Student: The target is TSC22 domain family protein 1: MDSLLSAPLCKEKSKQEKILILREMRTILQLFMCFDGSSTVAIDNKIEQAMDLVKSHLMYAVREEVEVLKEQIKELIEKNSQLEHENNILKAAASPETLTLLSQPRQPPPPSSSS

The starting minibinder is: GDDDDNDEYHRELLRLVAAIIRAIAEEVDEGLKEFRKEKKRLVREIKEMMEKGENPDQKIEALKNLLAAAVEFLANMLEMVDRIRRAFRRLIRQ

Predicted complex (target, then binder):
């Protein structure tokens, strides 16, 4: 942990890092550890800033996942409604013989009759 | 002296804050992984039910419940951060 107080650790993060919540929190930790004051006021301010950043990041990360799921739910509901509509049309157009086959357990069809 | 002891006390507090932030990040990352896993499972099952002509309404309701659980998880994590902030305010201002 003492190595985290060295000045090189204050440098900007690589753009090659993956966008993950842990990566962004590590950036907060690095900035937090780069202060060179130890007064009570400076430490209080740094902790407040760190907690504000943690809260902002948590809200952003979780709300992104929530919005994605909201859209997926909407799409699934719409798709299910379309399938129900299509099935109703097909059932309305189906012959009585076809409707009877759909309600039966799977069986081989009877031999063709030329009568 | 007292100033030197106070500086070491404050450095230990900062190390503790860093460890807590790391623990929060790990908790949230794990929670989001479980959320994504359950979401993928439910979406797959809904699509399979729709292909079979089965009614997916109960599974869609389970997805809505998963959404509510994610919102509650966020609220709980934000409250935990606020409790931690208040605890540190108390420790620093003593």

Where do they meet?

Tutor: Two binder helices lie along a mostly helical target surface, where hydrophobic side chains run between charged ones. Every structure and binding outcome here is computed, not measured. Each trial makes swaps in the parent, the best binder so far.

Student: Do L14F and K39Y favour binding? Leu14 touches target Phe32 and Ile43, and Lys39 touches target Leu69.

Tutor: They strongly disfavour predicted binding. No reliable complex emerges; either ring may be too bulky.

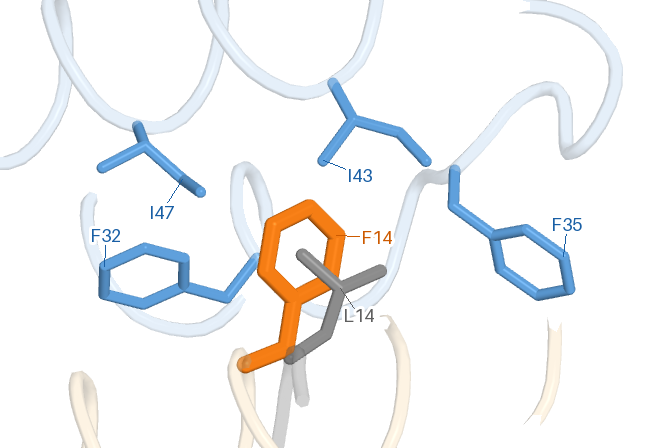
L14F near target Phe32 and Ile43, with the old side chain gray, the new orange and target residues blue. In every panel, a dashed line is a polar contact in that particular model; a bond that most other predictions lack is treated as absent in the text.

Student: Ala25 meets target Leu22 and Met25, while Leu32 meets target Glu65. Is the binder worse after A25I and L32Y?

Tutor: Yes, far worse in the prediction. Its placement becomes uncertain, so no contacts show which swap is responsible.

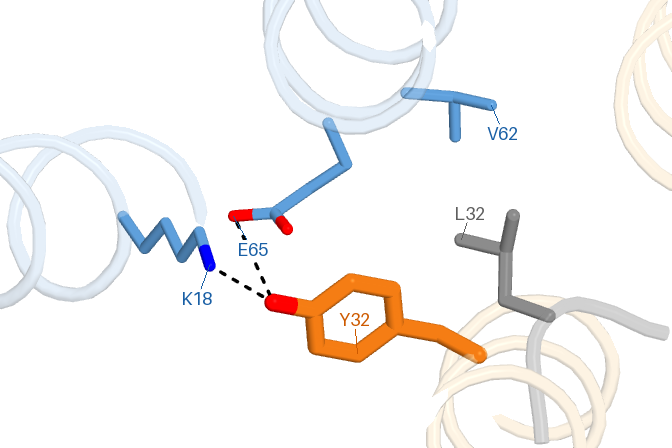
L32Y with target Lys18, Val62 and Glu65.

Student: Do A25Q and F35Y affect binding? Besides Ala25, they replace Phe35, which rests against target Glu65 and Leu69.

Tutor: They seem to: modelled binding weakens greatly. Tyr35 adds a hydrogen bond to target Glu65's backbone, but Gln25 keeps only target Met25. Polar glutamine may suit that greasy patch poorly.

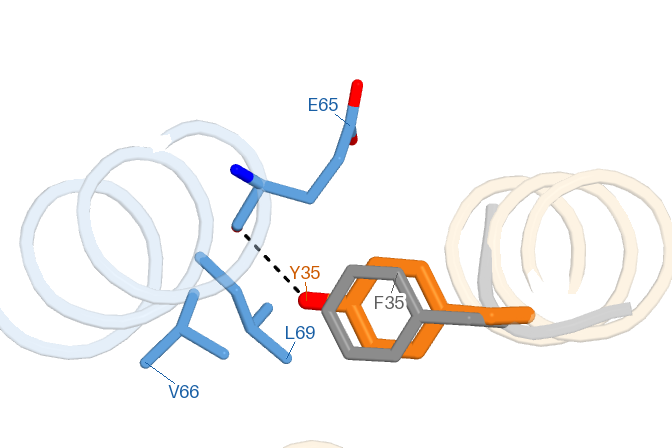
F35Y with target Glu65, Val66 and Leu69.

Student: Would K39R and L67I change anything? Lys39 touches target Leu69; Leu67 touches target Val66, Leu69, Lys70 and Ile73.

Tutor: Yes, much weaker binding is expected, with no dependable arrangement. Isoleucine branches near the backbone and may fit Leu67's space badly.

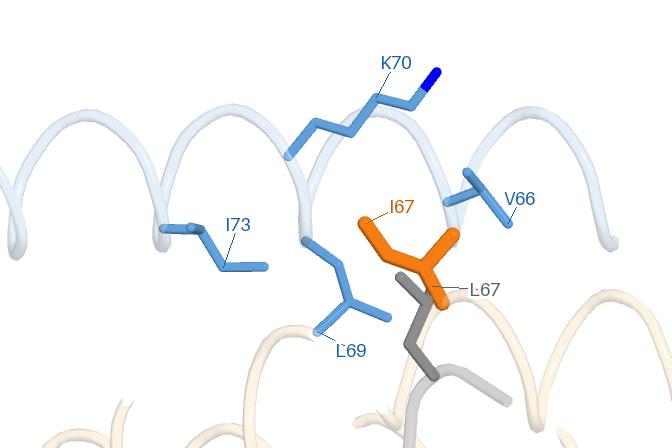
L67I amid target Val66, Leu69, Lys70 and Ile73.

Student: What is the effect of A25F with K39R, replacing the residues beside target Met25 and Leu69?

Tutor: Positive, as predicted, and this becomes the parent. Phe25 reaches target Met25, Val54 and His57. Arg39 forms a salt bridge with target Glu65 and a hydrogen bond with Gln72. Both plausibly help, and arginine's presence here points to L67I as the previous trial's problem.

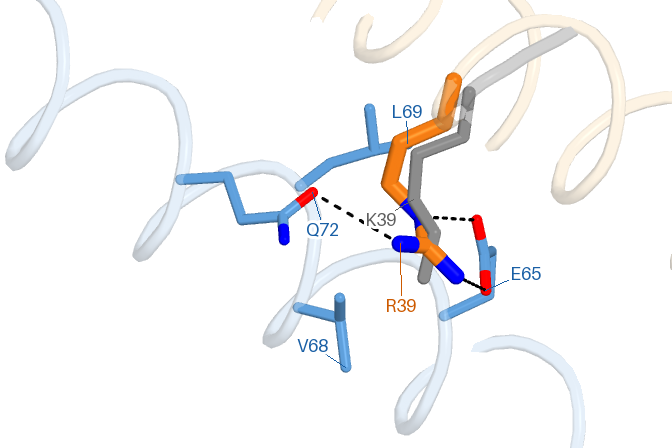
K39R with target Glu65, Val68, Leu69 and Gln72.

Student: Arg11 only grazes target Phe35, and Arg15 has no lasting partner. Do R11W and R15S favour or disfavour binding?

Tutor: Neither, in the prediction, so the parent stays. Trp11 finds target Met33 and Ser15 stays free. Both positions seem peripheral.

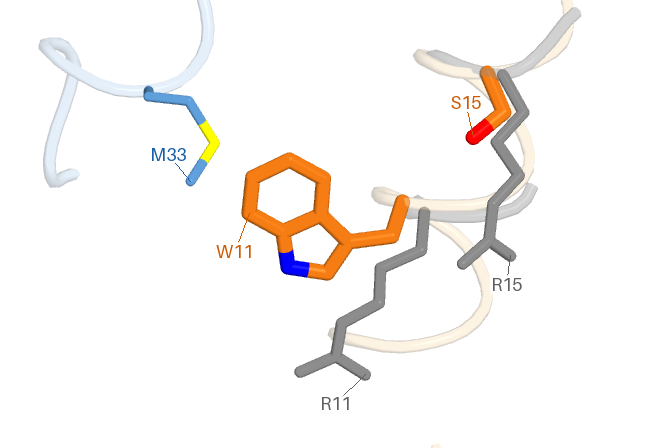
R11W and R15S near target Met33, with the old binder overlaid on the new pose.

Student: Val17 contacts target Ile47, and binder Ile21 contacts target Val54. Do V17M and I21Y make a worse binder?

Tutor: Yes, much worse, by prediction. Both keep those partners, but binder His10 and Arg39 lose hydrogen bonds to the target. The larger side chains may shift the helix.

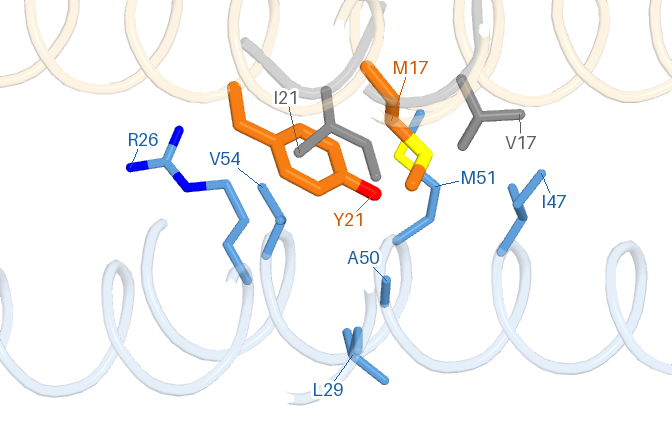
V17M and I21Y near target Ile47, Met51 and Val54.

Student: Arg85 forms salt bridges with target Glu48 and Asp52, and Arg89 with Glu48. Do R85I and R89I matter?

Tutor: They seem to: computed binding weakens. Ile85 touches target Met51 and Ile89 touches Glu48, but the bridges vanish. This acidic patch probably wants positive charge opposite it.

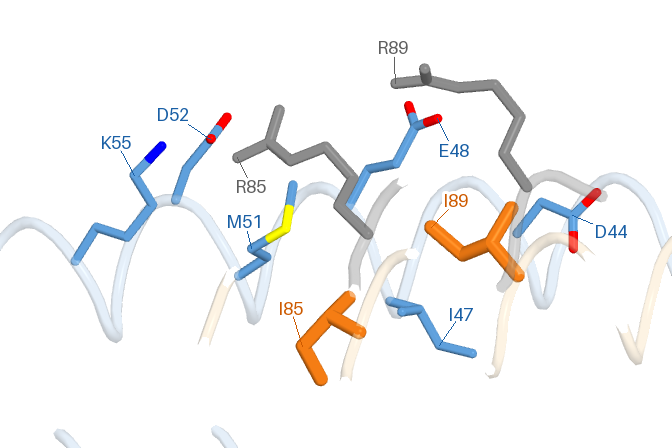
R85I and R89I facing target Glu48, Met51 and Asp52.

Student: Would R11K and I92A bind differently? Arg11 skims target Phe35, and Ile92 lies against target Thr40 and Asp44.

Tutor: Essentially no differently, in the model. Lys11 has no stable partner and Ala92 only brushes the target. Binder Phe88 gains target Ile47, perhaps compensating.

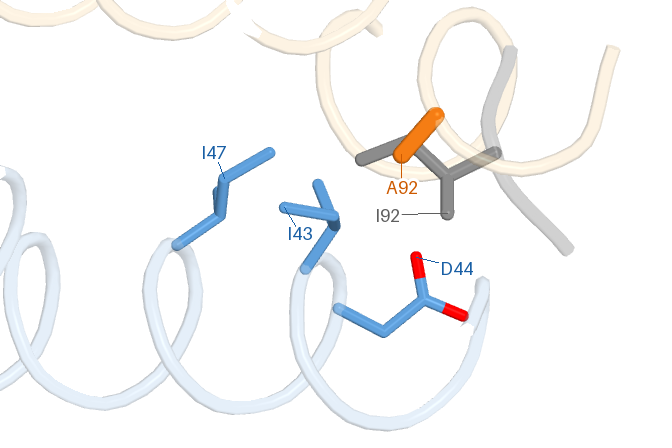
I92A near target Ile43, Asp44 and Ile47, with the old binder overlaid on the new pose.

Student: Binder Phe35 touches target Glu65, and Lys64 touches target Ile73. What is the effect of F35H and K64Q?

Tutor: Neutral, as modelled. Both contacts persist, and His35 adds a hydrogen bond to target Glu65. As with Tyr35, an extra hydrogen bond need not mean a better design.

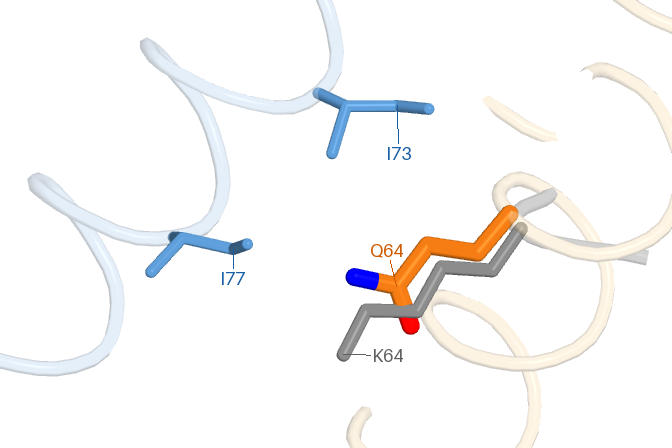
K64Q beside target Ile73 and Ile77, with the old binder overlaid on the new pose.

Student: Do I24E and K64L favour binding? Ile24 sits against target Leu58, and Lys64 against target Ile73.

Tutor: They heavily disfavour predicted binding, leaving no trustworthy complex. Burying glutamate's charge against leucine is the likelier cost, though K64L is not cleared.

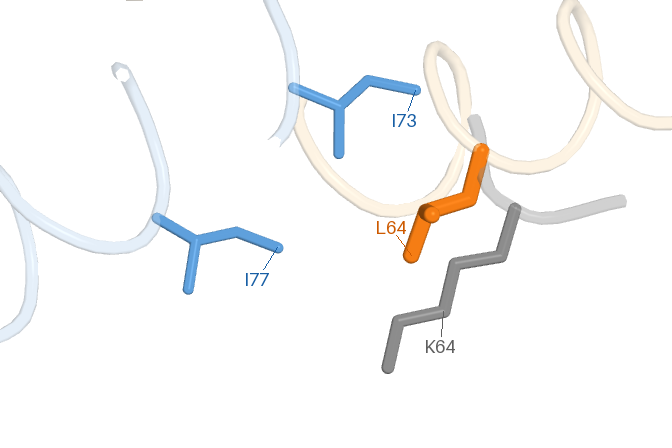
K64L beside target Ile73 and Ile77.

Student: Leu66 contacts target Leu69, and Arg93 pairs with target Asp44. Is the binder worse with L66W and R93L?

Tutor: Yes, it is predicted to be far worse. Trp66 holds no lasting contact, and Leu93 just grazes target Thr40. Binder Arg89 takes over the Asp44 bridge, so a poorly fitting tryptophan may matter more.

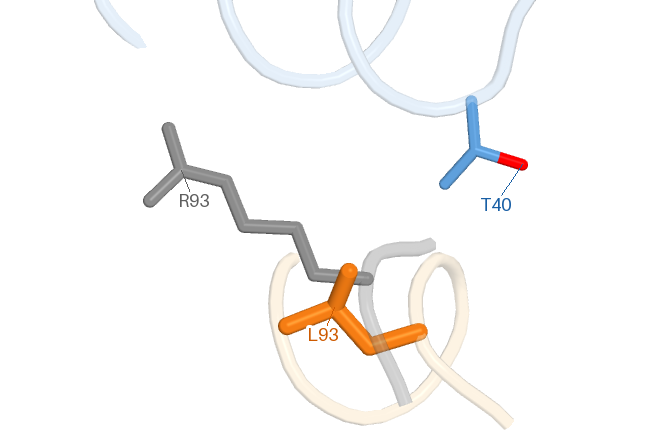
R93L near target Thr40, with the old binder overlaid on the new pose.

Student: Leu63 touches target Leu69 and Ile73, and Leu66 shares Leu69. Do L63E and L66F affect binding?

Tutor: Apparently: expected binding weakens sharply, and no convincing complex forms. Charge on a hydrophobic patch could explain it, as could another ring at 66.

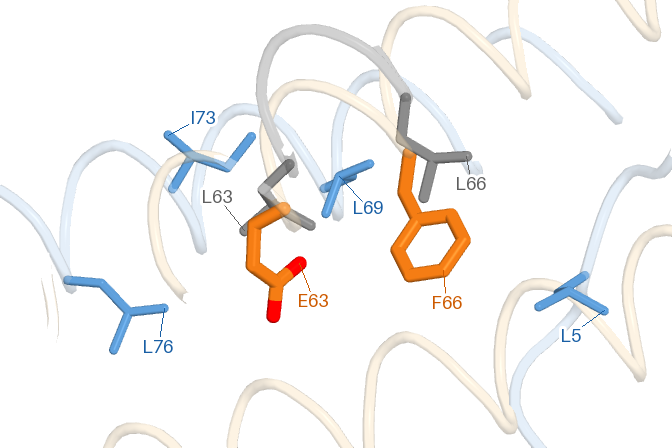
L63E and L66F near target Leu69, Ile73 and Leu76.

Student: Would D7E and I92L make a difference? Asp7 has no regular partner, while Ile92 meets target Thr40 and Asp44.

Tutor: Essentially none is predicted. Glu7 approaches the like-charged target Asp36, and Leu92 adds target Ile43. With alanine also accepted, position 92 looks permissive.

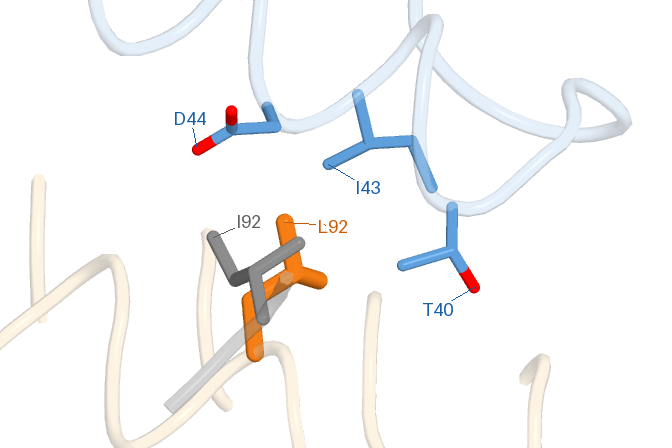
I92L with target Thr40, Ile43 and Asp44, with the old binder overlaid on the new pose.

Student: Leu74 contacts target Leu58, Met59 and Val62, and Arg89 bridges to target Glu48. What do L74Q and R89I do?

Tutor: The predicted effect is neutral. Gln74 keeps target Val62 and hydrogen-bonds to Met59's backbone, perhaps offsetting lost packing. Ile89 again gives up its bridge, suggesting that Arg85 mattered more in the earlier pair.

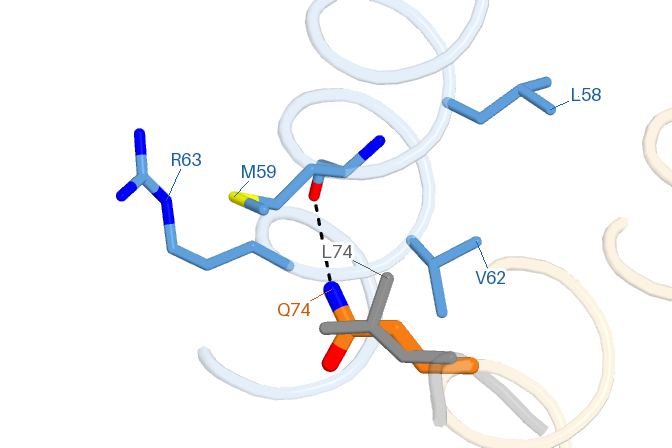
L74Q with target Leu58, Met59 and Val62.

Student: Do D7R and F25Y favour or disfavour binding? Asp7 is unpartnered, and Phe25 touches target Met25, Val54 and His57.

Tutor: They favour predicted binding, and both are kept. Arg7 lies against target Gly37 and Ser38. Tyr25 retains the old partners, adds target Leu20, Ile21, Glu24, Ile28 and Leu58, and hydrogen-bonds to His57. A ring with a polar tip seems well matched there, though the swaps' shares cannot be separated.

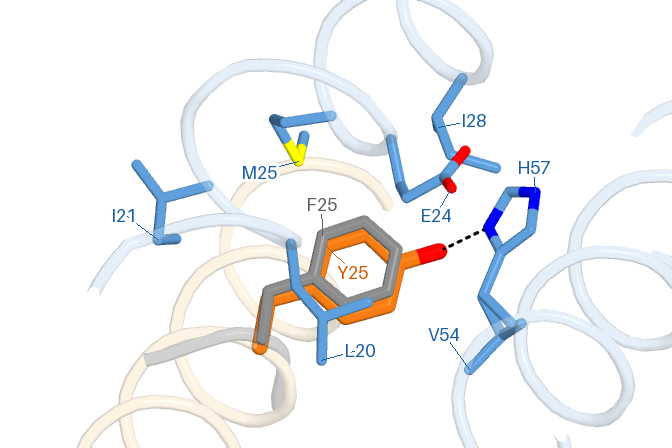
F25Y among target Leu20, Ile21, Met25, Val54 and His57, with the old binder overlaid on the new pose.

Student: Which design is best overall?

Tutor: That one, carrying D7R, A25Y and K39R relative to the start, with a confidently predicted interface: GDDDDNREYHRELLRLVAAIIRAIYEEVDEGLKEFRKERKRLVREIKEMMEKGENPDQKIEALKNLLAAAVEFLANMLEMVDRIRRAFRRLIRQ

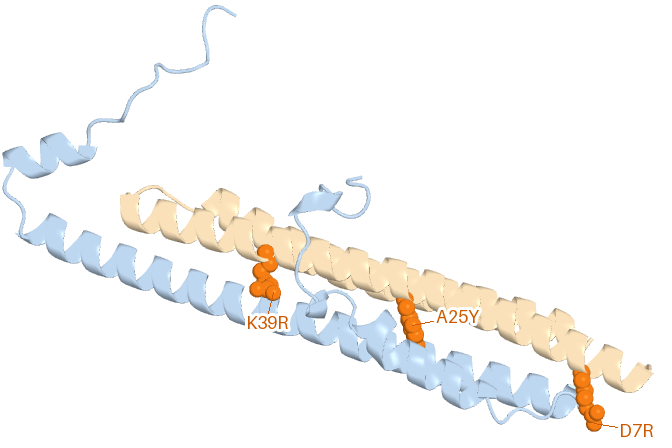
The whole final complex, with the target pale blue, the binder pale orange and changed side chains as orange spheres.

Student: So what does this target want from a binder?

Tutor: The predictions favor an aromatic residue at binder position 25, with tyrosine reaching target His57 and its hydrophobic neighbours. They favor arginine at 39, facing target Glu65 and Gln72, at 85, facing Glu48 and Asp52, and possibly at 7. They also favor keeping the aliphatic side chains at binder positions 14, 17, 21, 24, 32, 63, 66 and 67.

Avoid extra bulk along that strip, isoleucine at 67 and negative charge at 24 or 63, remembering that each warning rests on paired swaps. Binder positions 11, 15, 89 and 92 appear more forgiving.